Biochemist: What surface does this 70-residue minibinder cover on its target, a ubiquinol-cytochrome C chaperone family protein from an unclassified Sphingomonas?

Target: MTSLFARLRSGAPLSSAAYDPAVNIARSSHWYRAGEIPDTMDGRFAVLATVLALVTLRIEDGGDEYRTAAVTLTEAFITDMDAQMREQGFDATLGKQVRHLVGSLASRIDRWRRAMAGEGDWNDTVRRSLYRDDPVGDQALAHSAGECRALADRLAALDVDAVIAGRWS

Starting binder: DEEDEEDEAGNESEEDEEFRLFANRFHLILAALRILFLPRFKSKKAKEELMQEINQNQQEFDEYAEEHRQ

Modelled complex:
């Protein structure tokens, strides 16, 4: 298996078959309309990071034998975020922001793990993950909470191999 | 600290800028492995394998970084 260092040095894009479906879900307009999440870089990141947290937890639930797939998904995310920010003319400051976002993803995964286990309040988890300190109305929160639940249930109903392969339908 | 970005990066050669960007991306992904995945594996074998992968990648990077400095 080619090491991470060798893959990065070769210049080949790091990729994951699960990344594109996750991005497609995060790009759905309903998050930003019915969900009232701001359609900004920060809002789009919050949605994508939330979707990726749920996908990562689904893969984790499949067992340690699937750990490479979860790692590869995260590599694709980091590489894509870094590439997009460079295309927009951001540079060294961007690396600091991306490191902050990785820590934020870790916190999201931990909060969602608790919520999936019934140890955390679902609506509070949704609010913190998608809205942080921004105000949100009851209808918008209920919409996003329902969509997160539907996504978690959809992923749970799929074989983990199908999730990893991007065959979510 | 972001006000000083130009002073820190403003006069790098193209080669030094490329090395810095590569190093930042590499260490960010390696940090993600440590933060997101290492504490979540329950198997001792899986943790040892991930730690070995992390250490091997760090060693490869360190050798590359030394070559760049020379």
């Amino acid at each position: 298996m080619t090491s991470l260092f060798a893959r990065l040095r070769s210049g080949a894009p790091l990729s994951s078959a699960a990344y594109d479906p996750a991005v497609n879900i995060a790009r759905s307009s309903h998050w930003y309309r019915a969900g009232e999440i701001p359609d900004t870089m920060d809002g789009r990141f919050a949605v994508l990071a939330t979707v990726l947290a749920l996908v990562t937890l689904r893969i984790e639930d499949g067992g340690d034998e699937y750990r490479t797939a979860a790692v590869t998904l995260t590599e694709a995310f980091i590489t894509d975020m870094d590439a997009q920010m460079r295309e927009q003319g951001f540079d060294a400051t961007l690396g600091k922001q991306v490191r902050h976002l990785v820590g934020s993803l870790a916190s999201r995964i931990d909060r969602w793990r608790r919520a999936m286990a019934g140890e955390g309040d679902w609506n509070d988890t949704v609010r913190r993950s998608l809205y942080r300190d921004d105000p949100v109305g009851d209808q918008a929160l209920a919409h996003s909470a329902g969509e997160c639940r539907a996504l978690a249930d959809r992923l749970a109903a799929l074989d983990v191999d199908a999730v990893i392969a991007g065959r979510w339908s | 600290d972001e006000e000083d970005e130009e002073d820190e990066a403003g006069n790098e050669s193209e080669e030094d800028e490329e090395f810095r960007l590569f190093a930042n991306r590499f260490h960010l992904i390696l940090a993600a492995l440590r933060i997101l995945f290492l504490p979540r594996f329950k198997s001792k074998k899986a943790k040892e394998e991930l730690m070995q992968e992390i250490n091997q990648n760090q060693q490869e990077f360190d050798e590359y970084a030394e070559e760049h400095r020379q």

Structural biologist: A mostly helical surface, where the binder's second and third helices meet the target's hydrophobic L4, F5, L8, V71, I78 and L105, alongside its charged R67, D82, R86 and R99. Every structure here, and every gain, loss or tie, is computed rather than measured.

Biochemist: The binder's I35, in helix 2, grazes target A106. Is I35Q predicted to strengthen binding?

Structural biologist: No, binding stays about the same. Glutamine only brushes target V102 and G103, suggesting a peripheral position. The parent sequence, the best so far, keeps I35.

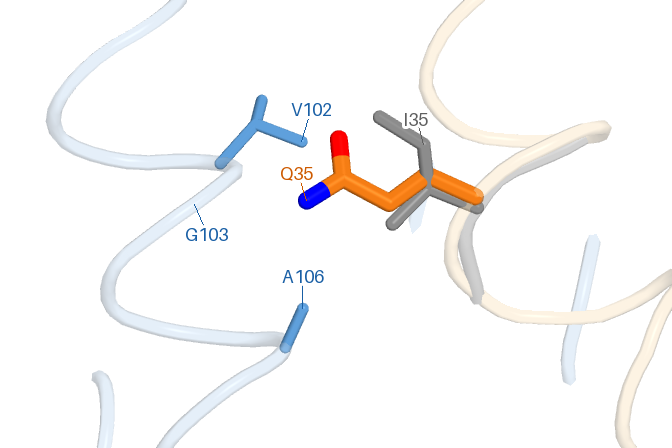
I35Q near target V102, G103 and A106, with the old side chain gray, the new one orange and target residues blue. Here and below, any dashes link polar atoms that lie close in one sampled model; the description keeps to bonds found in a majority of the models.

Biochemist: I29, in helix 2, rests against target L4, L8 and I78. Can I29K out-bind the parent sequence?

Structural biologist: No, it is predicted to fall far short. No reliable pose emerges; a positive charge may suit this largely hydrophobic patch poorly.

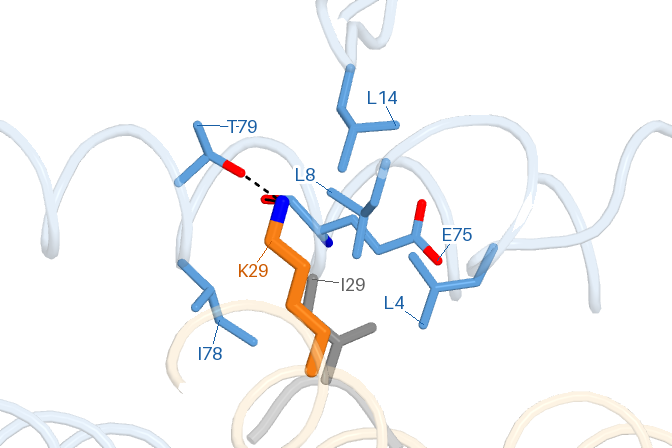
I29K near target L4, L8 and I78.

Biochemist: R25, in helix 2, touches target L8 and forms a salt bridge with D82, but lies near R86. Is R25L predicted to bind more strongly?

Structural biologist: Yes, it appears to. Leucine meets target L8, I78 and D82, while binder F26 gains target L4. Added hydrophobic contact and relief from R86's repulsion probably outweigh the lost salt bridge. R25L is kept.

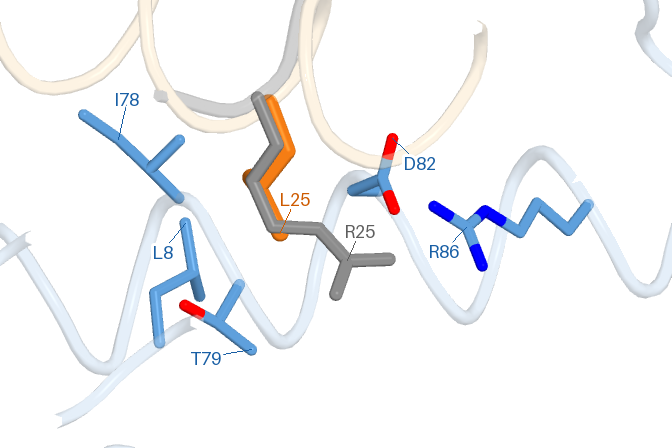
R25L near target L8, I78, D82 and R86.

Biochemist: L36, in helix 2, contacts target T74, L105 and A106. Describe what L36I does to predicted affinity.

Structural biologist: It rises, and L36I carries forward. Isoleucine keeps L105 and A106 but loses T74, so the contacts don't explain the gain.

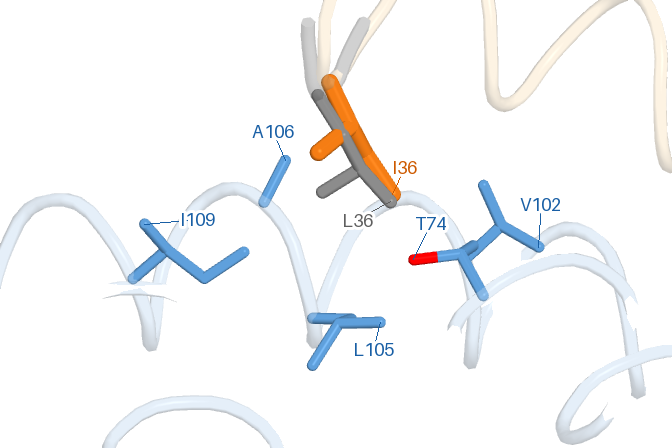
L36I near target T74, L105 and A106.

Biochemist: The next round combines F37S, R40Y and F61W. In helix 2, F37 covers target A70, V71 and T74, while R40 hydrogen-bonds to target A106's backbone and pairs with D110, near R113. F61, in helix 3, touches target F5. Upgrade or downgrade?

Structural biologist: A large predicted downgrade, with no dependable pose. Losing the ring at 37, losing the salt bridge or enlarging 61 could each contribute.

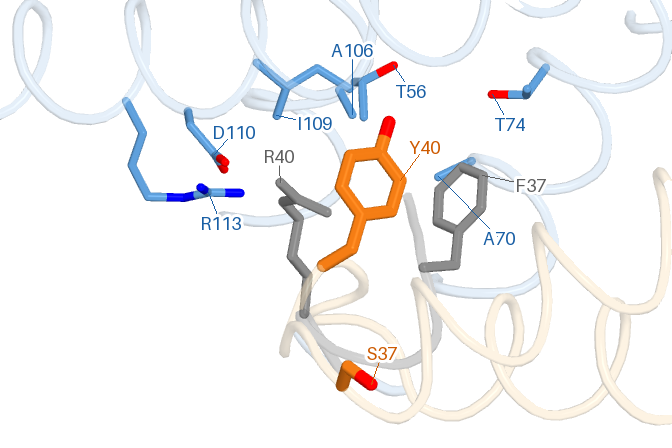
R40Y and F37S laid onto the parent's pose, near target A70, T74, D110 and R113.

Biochemist: The binder's I29 now touches target L4, L8, E75 and I78. Would ordering I29M give me a better binder?

Structural biologist: No, an equivalent one is expected. Methionine adds target T79, but binder F26 loses target L4, perhaps an even trade. I29 stays.

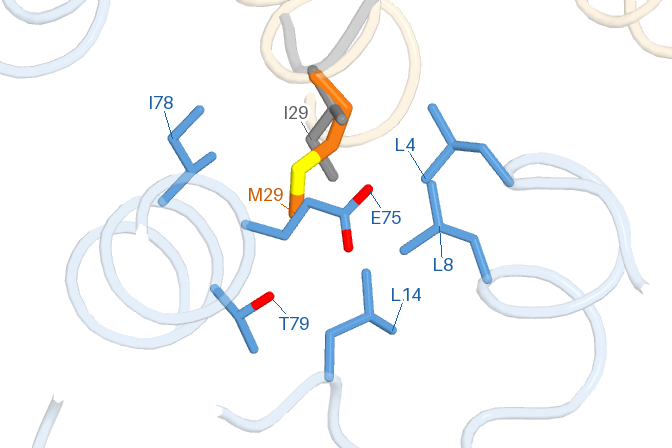
I29M near target L4, E75, I78 and T79.

Biochemist: In helix 3, A46 touches target R67, and F61 touches target F5. Do A46Y and F61W together strengthen binding?

Structural biologist: No, predicted binding gets much weaker, and the binder can't be placed reliably. Either larger side chain might crowd the interface.

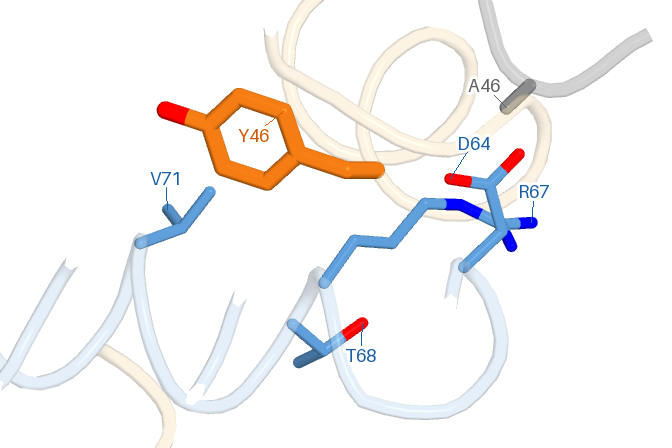
A46Y laid onto the parent's pose, near target D64 and R67.

Biochemist: L33, in helix 2, contacts target V71; loop residue K42 skims target E60 and D64; F61 meets target F5. Can a variant with L33I, K42E and F61Q out-bind the parent sequence?

Structural biologist: No, it falls far short in the prediction, without a trustworthy pose. Altered branching, charge repulsion or lost aromatic contact could be responsible. F61 never changes alone, so its share is uncertain.

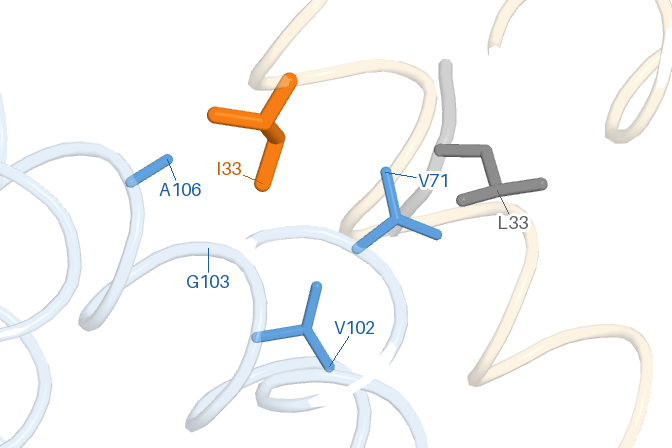
L33I laid onto the parent's pose, near target V71 and V102.

Biochemist: In helix 2, F22 touches target F5, L8 and R9, and L25 touches target L8 and D82. N57, in helix 3, rests on target L4 and hydrogen-bonds to the L4 and F5 backbone. Is a variant with F22Y, L25H and N57S predicted to bind more strongly?

Structural biologist: No, it appears far weaker. Tyrosine keeps the same partners, histidine instead bonds to target T79, and serine retains only the L4 bond. Binder L28 loses target R99, though I35 gains target V102. Poorer anchoring at 25 or 57 is plausible.

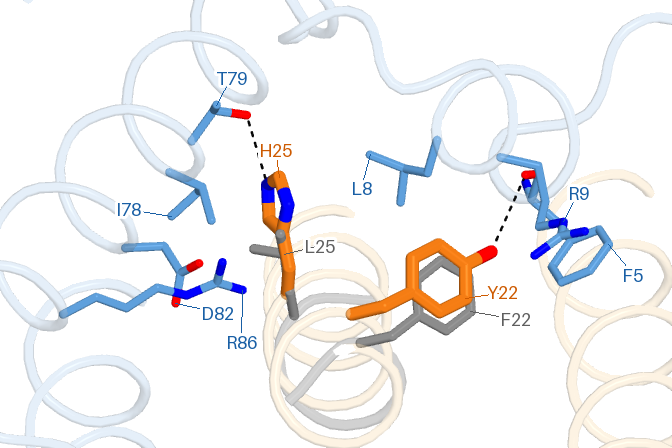
L25H and F22Y near target F5, L8, R9 and T79.

Biochemist: E17, in helix 2, has no steady partner, and loop residue F41 leans on target R67. Describe the effect of E17R with F41W.

Structural biologist: Predicted affinity rises. Arginine forms a salt bridge with target D91, and tryptophan spans target R67 and V71. Binder L30 and A32 gain target L4 and V102, respectively. Either change might explain the rise, and both are kept.

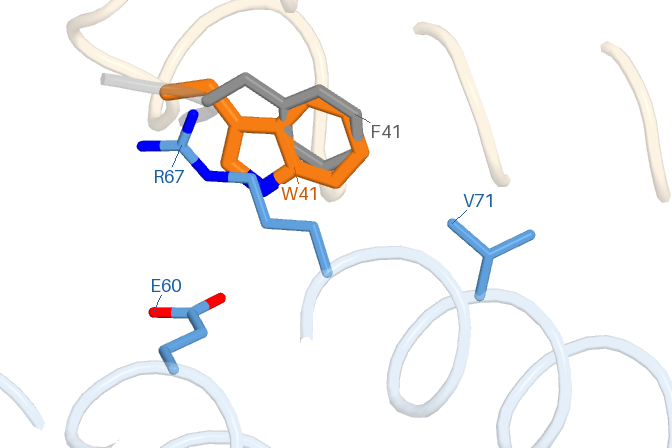
F41W near target E60, R67 and V71.

Biochemist: The binder's F22 contacts target F5, L8 and R9, and I29 contacts target L4, L8 and I78. Is F22L with I29E an upgrade or a downgrade?

Structural biologist: Neither; a predicted sideways move, so the parent sequence stands. Leucine loses R9. Glutamate keeps isoleucine's partners, adds target L14 and E75, and hydrogen-bonds to T79, which may be why it is tolerated where lysine isn't. Elsewhere, binder F26 and L30 lose target L4, and contact with target V102 passes from A32 to I35 and I36.

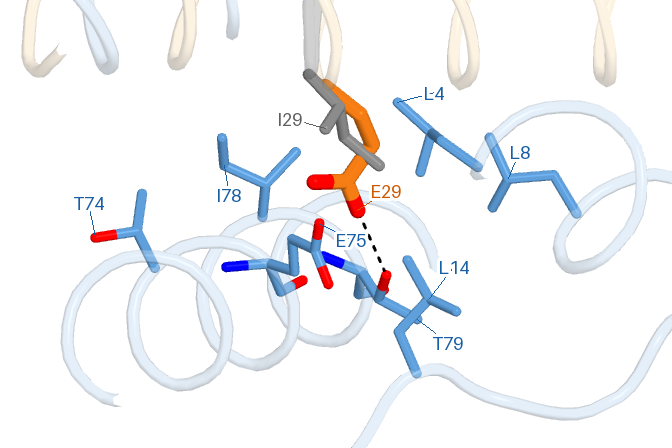
I29E near target L14, E75, I78 and T79.

Biochemist: The binder's F37 still covers target A70, V71 and T74. Would ordering F37H give me a better binder?

Structural biologist: No, a much worse one is predicted. Histidine keeps A70 and V71 and hydrogen-bonds to target E60 and T74, but the pose shifts: F22 loses target R9, and L25 and I29 lose target L8. In this background, the new bonds may pull the binder out of position.

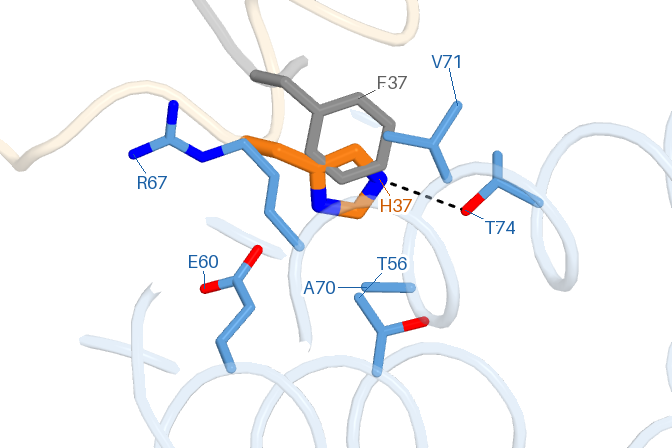
F37H near target E60, A70, V71 and T74.

Biochemist: L28, in helix 2, lies against target V98 and R99. Does L28A strengthen binding?

Structural biologist: No, modelled binding weakens sharply, leaving no convincing pose. Alanine is probably too short to cover that patch.

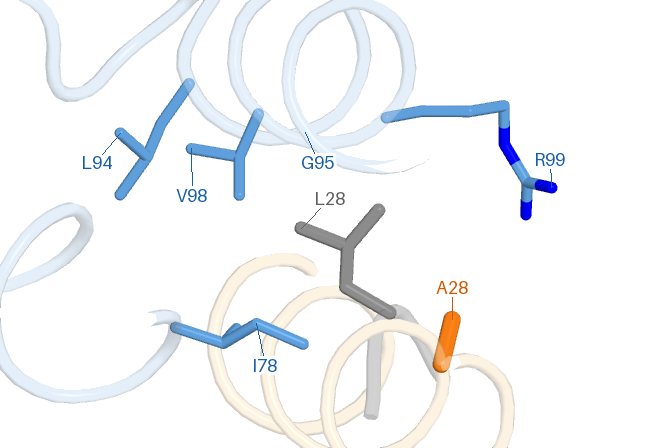
L28A laid onto the parent's pose, near target I78, V98 and R99.

Biochemist: F26, in helix 2, covers target L4, F5 and L8. The binder's E60, in helix 3, hydrogen-bonds to target S3 and touches F5. Can F26A with E60F out-bind the parent sequence?

Structural biologist: No, it is expected to fall far short. Alanine scarcely reaches L4 and L8, and the new phenylalanine meets S3 and F5 without the hydrogen bond. Either loss could matter.

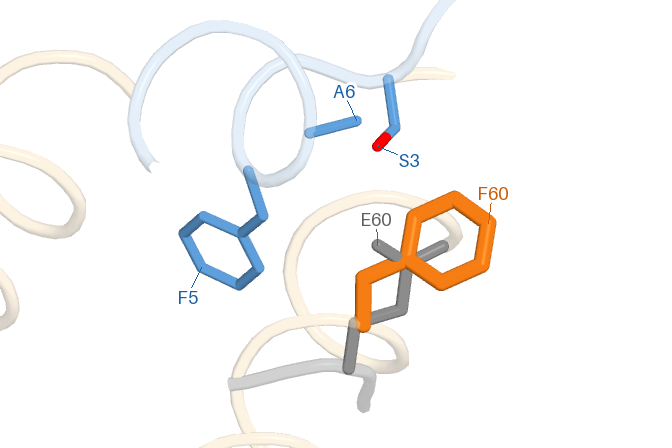
Binder E60F near target S3, F5 and A6.

Biochemist: R20, in helix 2, only grazes target D91 and A92. Is R20W predicted to bind more strongly?

Structural biologist: No, it appears much weaker. Tryptophan finds no steady partner, the binder shifts, and L25 loses target L8. Attraction to D91 may be lost, but such light contacts hardly explain so large a drop.

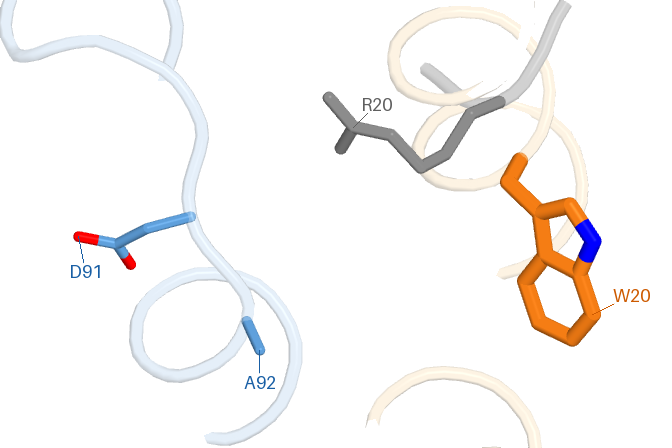
R20W near target D91 and A92.

Biochemist: A31, in helix 2, has no steady contact; F37 covers target A70, V71 and T74; loop residue W41 touches target R67 and V71. Describe the effect of A31E, F37H and W41L together.

Structural biologist: Predicted affinity rises, and all three are kept. Glutamate forms a salt bridge with target R99, histidine keeps phenylalanine's partners and hydrogen-bonds to T74, and leucine meets target D64 and R67. Binder I35 gains target A106, while L30 and A32 lose their contacts. Target E60 pairs with binder R40 instead of histidine, which may help explain why F37H is tolerated here. No single change can take the credit.

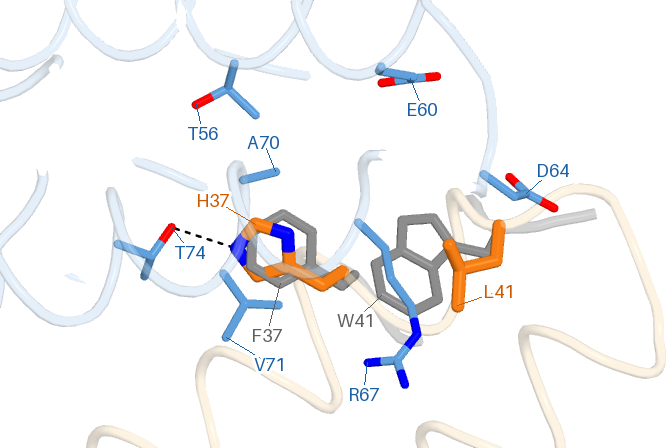
F37H and W41L near target E60, D64, R67 and T74.

Biochemist: Which design is best overall?

Structural biologist: That one, predicted to bind far better than the start, from which it differs by E17R, R25L, A31E, L36I, F37H and F41L.

Final binder: DEEDEEDEAGNESEEDREFRLFANLFHLILEALRIIHLPRLKSKKAKEELMQEINQNQQEFDEYAEEHRQ

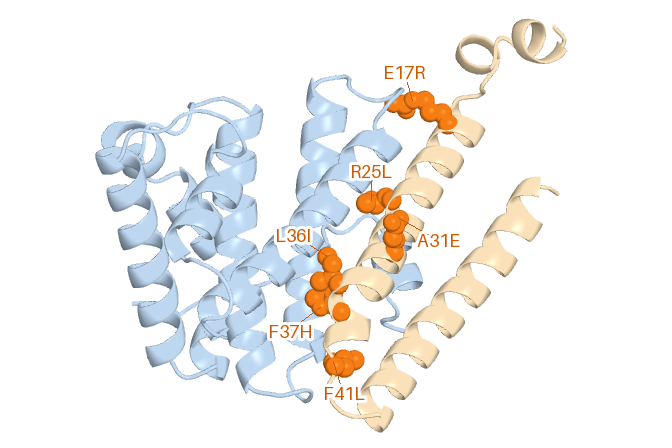
The final complex, with the target pale blue, the binder pale orange and side chains differing from the start as orange spheres.

Biochemist: So what does this target want from a binder?

Structural biologist: The predictions favor a hydrophobic face on helix 2: F22, L25, F26 and I29 over the target's L4, F5, L8 and I78 patch, L28 against target V98 and R99, and I36 against target L105 and A106. Helix 3 supports it with hydrogen bonds from N57 and E60 and the rings of F61 and Y64, although none is tested alone. Around that face, the best model pairs binder R17, E31 and R40 with target D91, R99 and E60, respectively.

They disfavor lysine at binder position 29, alanine at 28 and tryptophan at 20, and prefer leucine to arginine at 25. Combinations that shrink F26 or N57, or replace F61, also fare badly. At 37, they favor keeping phenylalanine unless histidine comes with A31E and leucine at 41.